Researcher: How can a binder cover exposed hydrophobic side chains while satisfying the strand backbone and charged groups beside them? That is the problem at this site on a DUF4286 family protein from unclassified Flavobacteriales.

The target sequence is: MIIYNITANVDLEIVEDWLLWMKEKHIPKVLETKLFVSATINRIISNSDSGSTYAIAYKSKSLADLQKYETLFATDLRNEYNLKYSNSAPTFRTIMEIEKEF

The starting helical minibinder is: QEEGEEEEEKREEIRRMFRELLELRRGMLQYFIQNVRVYRRYYRERAENGEESEEELLRKLIQAILDQLREMLQFFGVILRRVIRRLIRILQ

The two are predicted to dock like this:
């Protein structure tokens, strides 16, 4: 199992709008590709003054599924996100393998 | 006395902002290294399966690394610009 994690630092002024769009539009579109079995959106608890940070963790069954997502869907979905939020909620990604679920 | 407390609060805010920026820089470098290892694993597995030539896989690996670097530079740049804007407000 693979965690495809997207970390976003969201400008405080737009957090409500960004959350609504992420929950109702963008994350559902990523899941509609059928290459991820689940997603969570998580607020990182911190004393940061630079913005509110969120982690969107998409779980895929394999590296092969993630490669397929990157090949077929990621560019368009990334462009859609960046059109709205590249400056106000920039992201970076981290790819992790689940060593064990307890 | 209230003015002295406000100045110390401003100094603490500035210190906190710089500490957070330095910690972000370190964390992003660690994540970059981890992501490079994952991309190398992806493309090594495809080469072992005979799916593409080694030259094509190297080109894809380099492109993935460059895309990751552009993304991380954009992320850090936006954070840095937000920090600069806050410093200007504090120092006014």
């Amino acid at each position: 199992m693979i965690i495809y994690n997207i970390t976003a630092n969201v400008d405080l002024e737009i957090v409500e709008d960004w959350l609504l769009w992420m929950k109702e539009k963008h994350i559902p579109k990523v899941l509609e590709t059928k290459l991820f079995v689940s997603a969570t959106i998580n607020r990182i608890i911190s004393n940061s003054d630079s913005g509110s940070t969120y982690a969107i963790a998409y779980k895929s069954k394999s590296l092969a599924d993630l490669q397929k997502y990157e090949t077929l869907f990621a560019t368009d979905l990334r462009n859609e996100y960046n059109l709205k939020y590249s400056n106000s909620a920039p992201t970076f990604r981290t790819i992790m393998e689940i060593e064990k679920e307890f | 006395q209230e003015e002295g407390e406000e100045e110390e609060e401003k100094r603490e805010e500035i210190r906190r902002m710089f500490r957070e920026l330095l910690e972000l820089r370190r964390g992003m470098l660690q994540y970059f290294i981890q992501n490079v290892r994952v991309y190398r694993r992806y493309y090594r597995e495809r080469a072992e399966n005979g799916e593409e030539s080694e030259e094509e896989l190297l080109r894809k690996l380099i492109q993935a690394i460059l895309d990751q670097l552009r993304e991380m530079l954009q992320f850090f740049g936006v954070i840095l610009r937000r920090v600069i804007r806050r410093l200007i407000r504090i120092l006014q």

Modeller: The structures and binding outcomes are all computed, and none has been tested experimentally.

Researcher: Would the binder replacement Y31->N compromise its hold?

Modeller: Unlikely; the predicted hold tightens greatly. On helix 1, asparagine keeps tyrosine's packing against target F92 and T94 and adds hydrogen bonds to T94 and the R93 backbone, which probably explains the gain. This variant becomes the incumbent, the best design so far and the base for further replacements.

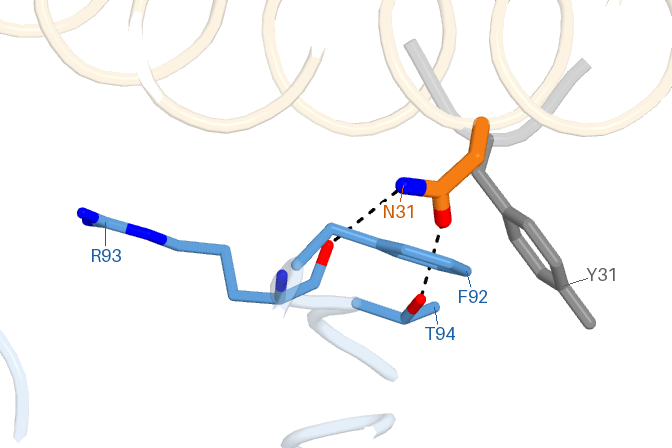
Y31->N, with the old side chain gray, the new one orange and target F92, R93 and T94 blue. Throughout, dashed lines are the polar contacts of just the one model drawn; the discussion ignores those that don't recur across predictions.

Researcher: Evaluate the effect of V38->Q/Y43->F on affinity.

Modeller: Predicted affinity decreases, so the incumbent stays. Glutamine only grazes target L63 and I95, where valine packs, and phenylalanine lacks the hydroxyl that bonds to target Q67. Either loss could be responsible.

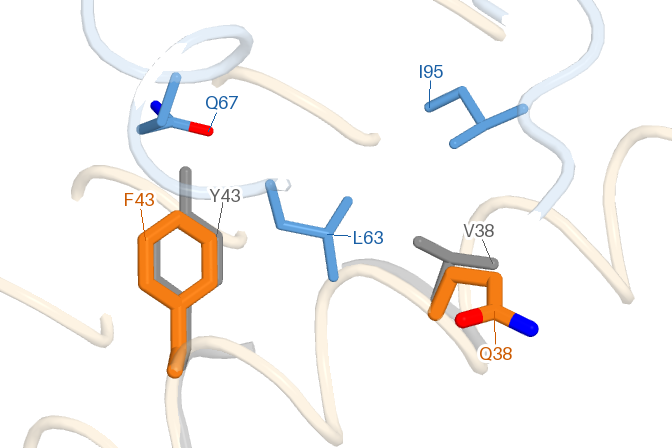
V38->Q/Y43->F beside target L63, Q67 and I95.

Researcher: Does Y39->L/Q68->Y/Q74->N make the binder stick better?

Modeller: Yes, modelled binding improves, and all three are kept. Position 39 loses hydrogen bonds to target E70 and R93. On helix 2, position 68 still rests against target R93, while 74 keeps its bond to the target's S86 backbone but loses N87. These contacts do not explain the gain.

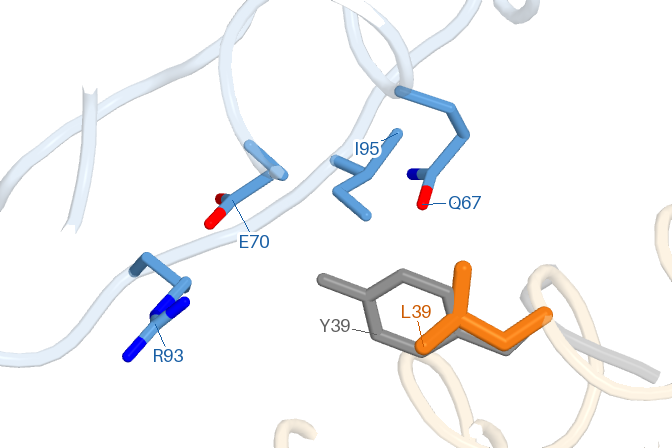
Y39->L near target Q67, E70, R93 and I95.

Researcher: Would V78->W loosen the hold?

Modeller: Yes, the predicted hold weakens sharply, so valine stays. Valine fits against target N87 and P90. Tryptophan reaches target N9, D11 and G51, while binder I79 loses contact with N9, suggesting that the bulky ring disrupts neighbouring packing.

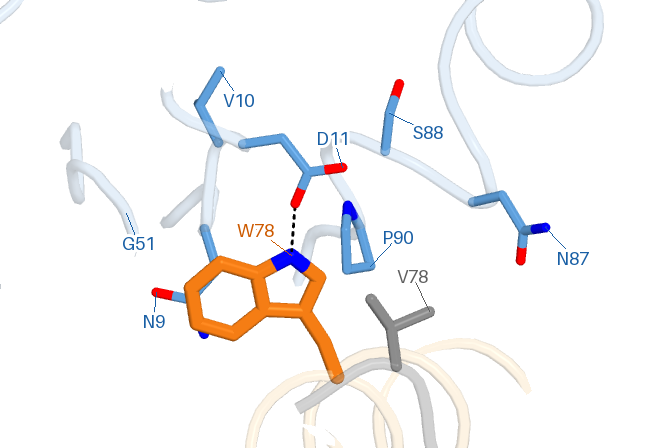
V78->W among target N9, D11, G51, N87 and P90.

Researcher: How does R82->K affect affinity?

Modeller: No discernible effect is predicted, and arginine remains. Lysine keeps the hydrogen bond to target N9, forms a salt bridge with D11 and swaps a backbone bond from S88 to S50. Either flexible cation seems suitable.

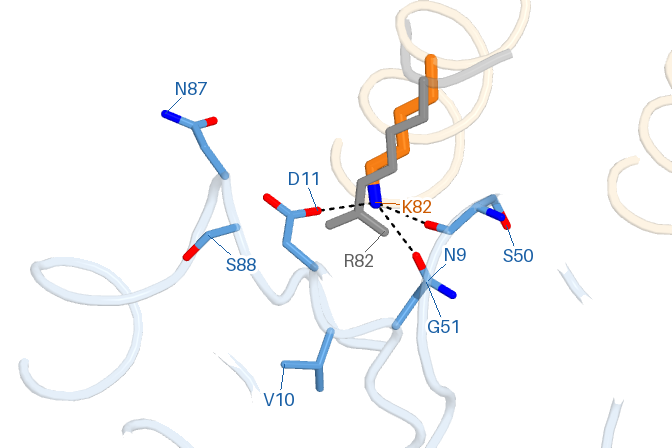
R82->K with target N9, D11, S50 and S88.

Researcher: Does R16->T improve binding?

Modeller: No, computed binding stays roughly level, and the incumbent stands. This helix 1 arginine only brushes target S48, and threonine makes no lasting contact, so little seems at stake.

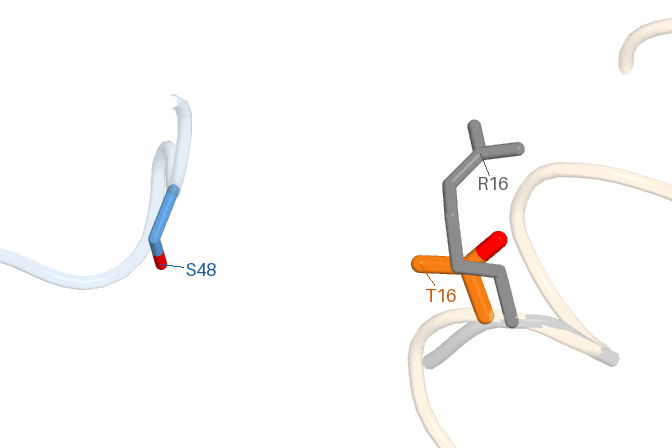
R16->T near target S48.

Researcher: Would M28->Q/N35->G/R86->K compromise the hold?

Modeller: Yes, the prediction is far worse, and the variant is dropped. Its placement is too uncertain to describe new contacts. The original residues pack against target F92 (binder M28), bond to the R93 and I95 backbone (binder N35) and touch D49 (binder R86). Glycine cannot supply those side-chain bonds and may destabilize the helix, but no single cause is isolated.

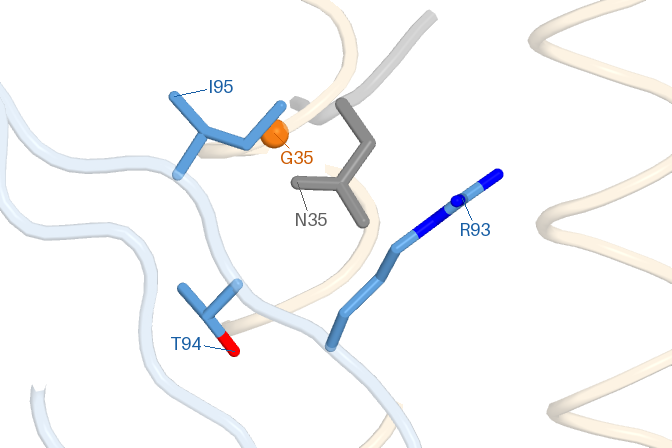
N35->G beside target R93, T94 and I95.

Researcher: Evaluate A64->T/E71->D for affinity.

Modeller: Predicted affinity increases, giving a new incumbent. Aspartate gives up glutamate's contacts with target F92 and the R93 backbone, but keeps the R93 salt bridge, adds another to R78 and hydrogen-bonds to N82. The shorter acid may suit this basic patch, although threonine, now skimming target E70, could contribute.

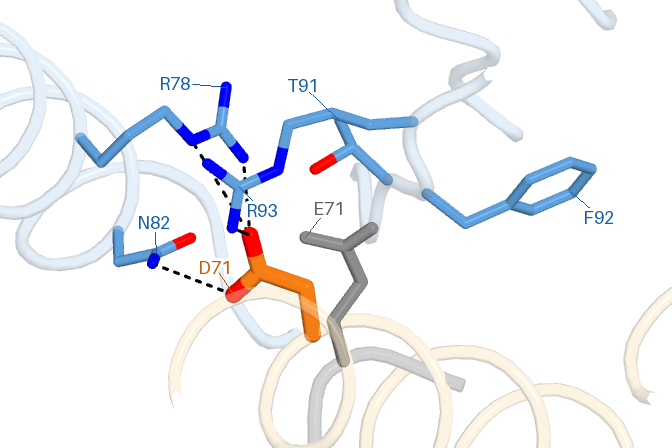
E71->D among target R78, N82, F92 and R93.

Researcher: Does N35->F/Y42->M/R82->Y help it stick?

Modeller: No, modelled binding is much worse, and none is kept. Phenylalanine replaces bonds to the target's R93 and I95 backbone with packing, methionine loses target A64, and tyrosine loses the bond to target N9. Covering polar groups without pairing them is a plausible cost.

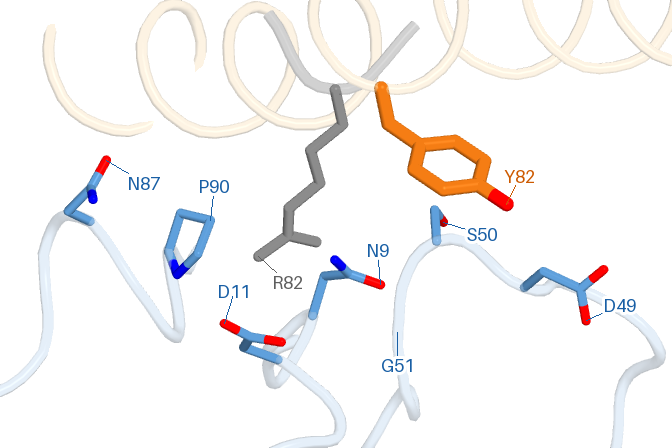
R82->Y with target N9, D11, D49 and S50.

Researcher: Is N35->H/D71->Q/F75->Y likely to weaken the hold?

Modeller: Yes, a large loss is predicted, so the incumbent stays. Histidine touches target I95 without asparagine's backbone bonds. Neutral glutamine hydrogen-bonds to target R93 but forfeits the salt bridges. Tyrosine keeps phenylalanine's packing and adds target A8. The lost polar contacts look suspect, though the replacements cannot be separated.

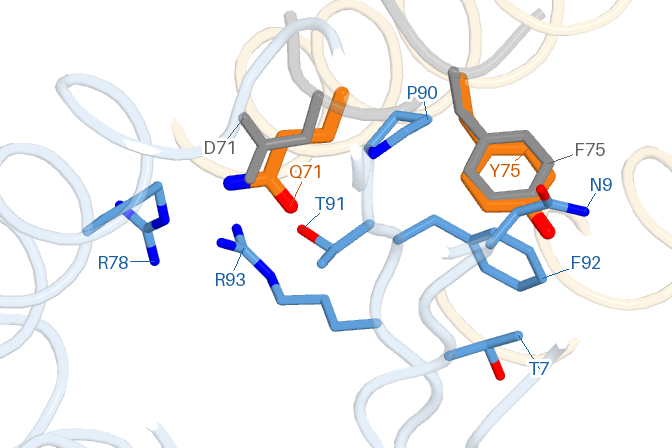
D71->Q/F75->Y near target N9, R78, P90, F92 and R93.

Researcher: What does K60->Q do to affinity?

Modeller: Computed affinity is essentially unchanged, so lysine remains. Both side chains merely graze target T71 from helix 2, suggesting that the charge matters little.

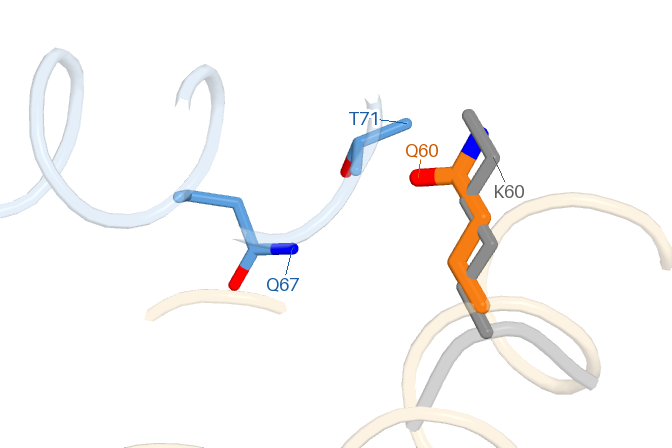
K60->Q beside target Q67 and T71.

Researcher: Does M28->L/Y68->N/I84->R strengthen binding?

Modeller: No, predicted binding worsens, and the variant is set aside. Tyrosine bonds to target E70 and lies against E70, R93 and I95, whereas asparagine scarcely reaches R93. That seems the likeliest cause, since position 28 still meets target F92 and 84 has no stable contact either way.

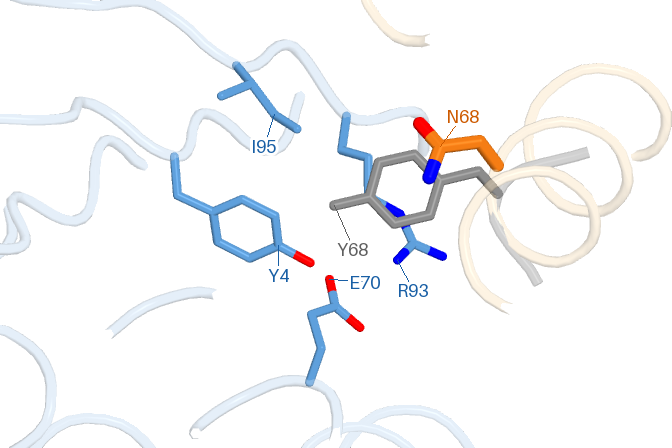
Y68->N with target Y4, E70, R93 and I95.

Researcher: Would D71->E compromise the hold?

Modeller: Yes, it is expected to weaken, so aspartate stays. Glutamate keeps the salt bridge to target R93 and adds contacts along T91 to R93, but loses R78 and N82. This reversal isolates position 71: with charge unchanged, carboxylate placement appears to matter.

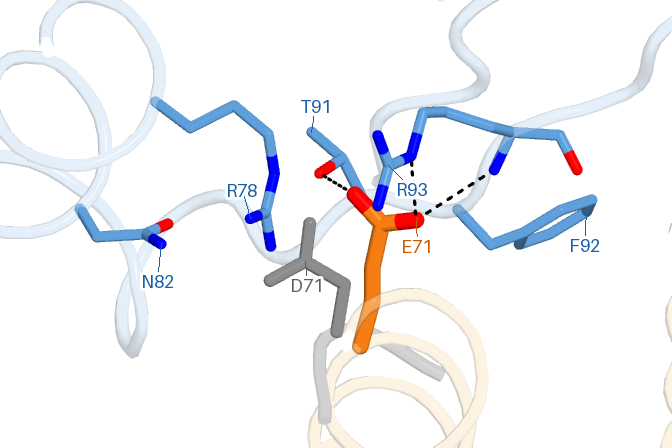
D71->E among target R78, N82, T91, F92 and R93.

Researcher: Evaluate the effect of E7->P/M28->L/I79->M.

Modeller: Predicted affinity increases, and this becomes the incumbent. Position 7 has no lasting contact before or after, while 28 and 79 still meet target F92 and N9, respectively. Binder R70 gains a hydrogen bond to target N79, and binder N74 settles against target S86. The fit may shift subtly, but no replacement can be credited alone.

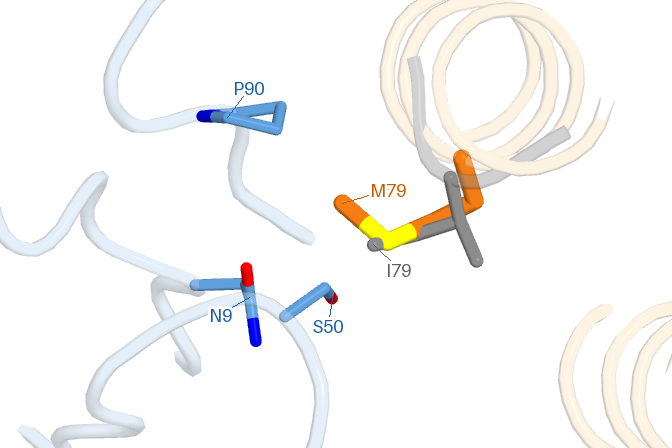
I79->M near target N9, S50 and P90.

Researcher: Does E6->T/D67->E make it stick better?

Modeller: No, modelled binding stays about the same, and neither is kept. Position 6 remains off the interface. Either acid at 67 bonds to target T75 and, through its own backbone, to R93. Glutamate's added packing against T75 may be offset by repulsion from target E70.

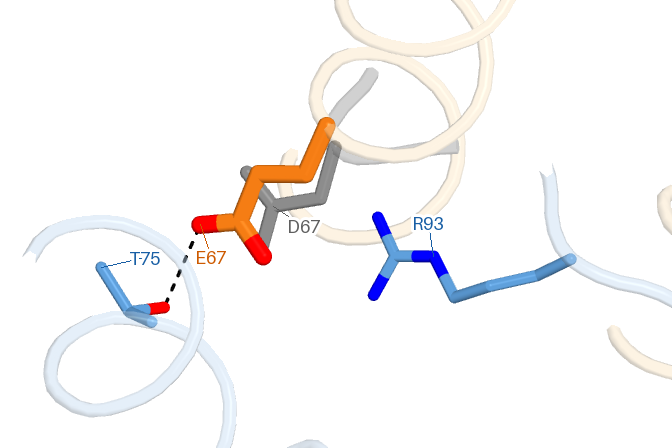
D67->E beside target T75 and R93.

Researcher: Would E13->K/D67->E loosen the hold?

Modeller: Unlikely; the predicted hold is about the same, so the incumbent stands. Neither charge at 13 engages the target steadily. Glutamate at 67 again keeps aspartate's bonds while approaching target E70, apparently with no net benefit.

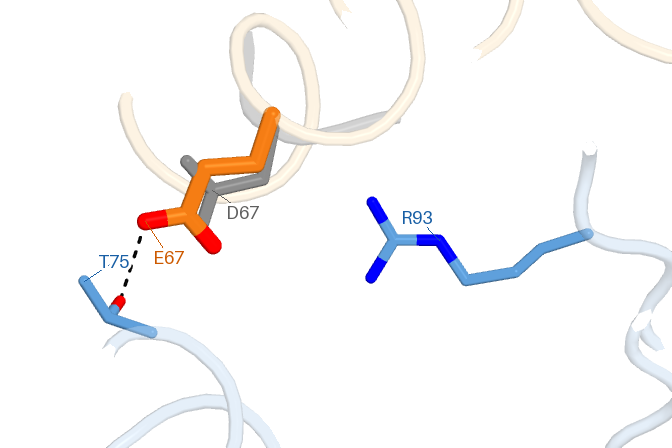
D67->E with target T75 and R93.

Researcher: Which design is best overall?

Modeller: The incumbent, carrying E7->P/M28->L/Y31->N/Y39->L/A64->T/Q68->Y/E71->D/Q74->N/I79->M, is predicted to bind far better than the start, with a confidently modelled interface.

Its sequence is: QEEGEEPEEKREEIRRMFRELLELRRGLLQNFIQNVRVLRRYYRERAENGEESEEELLRKLIQTILDYLRDMLNFFGVMLRRVIRRLIRILQ

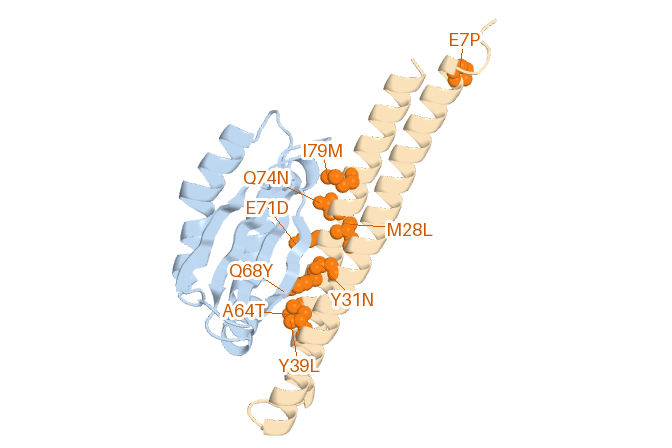
The final complex, with the target pale blue, the binder pale orange and side chains that differ from the start as orange spheres.

Researcher: What does this target want from a binder?

Modeller: The predictions favor small amides at 31 and 35 that hydrogen-bond to the target strand from R93 to I95, and a short acid at 71 reaching target R78, N82 and R93. Single replacements support N31 and D71, while the case for N35 rests on combined variants.

Around these, they favor hydrophobic packing: L28 and F75 against target F92, V38 against target L63 and I95, and compact V78 against target P90. Tyrosine at 68 offers both packing and a bond to target E70, and either arginine or lysine at 82 suits target N9 and D11.

They disfavor tryptophan at 78 and a longer acid at 71 and, less certainly, removing N35, making 38 polar or shrinking 68. Extra packing does not appear to compensate for losing well-placed polar bonds.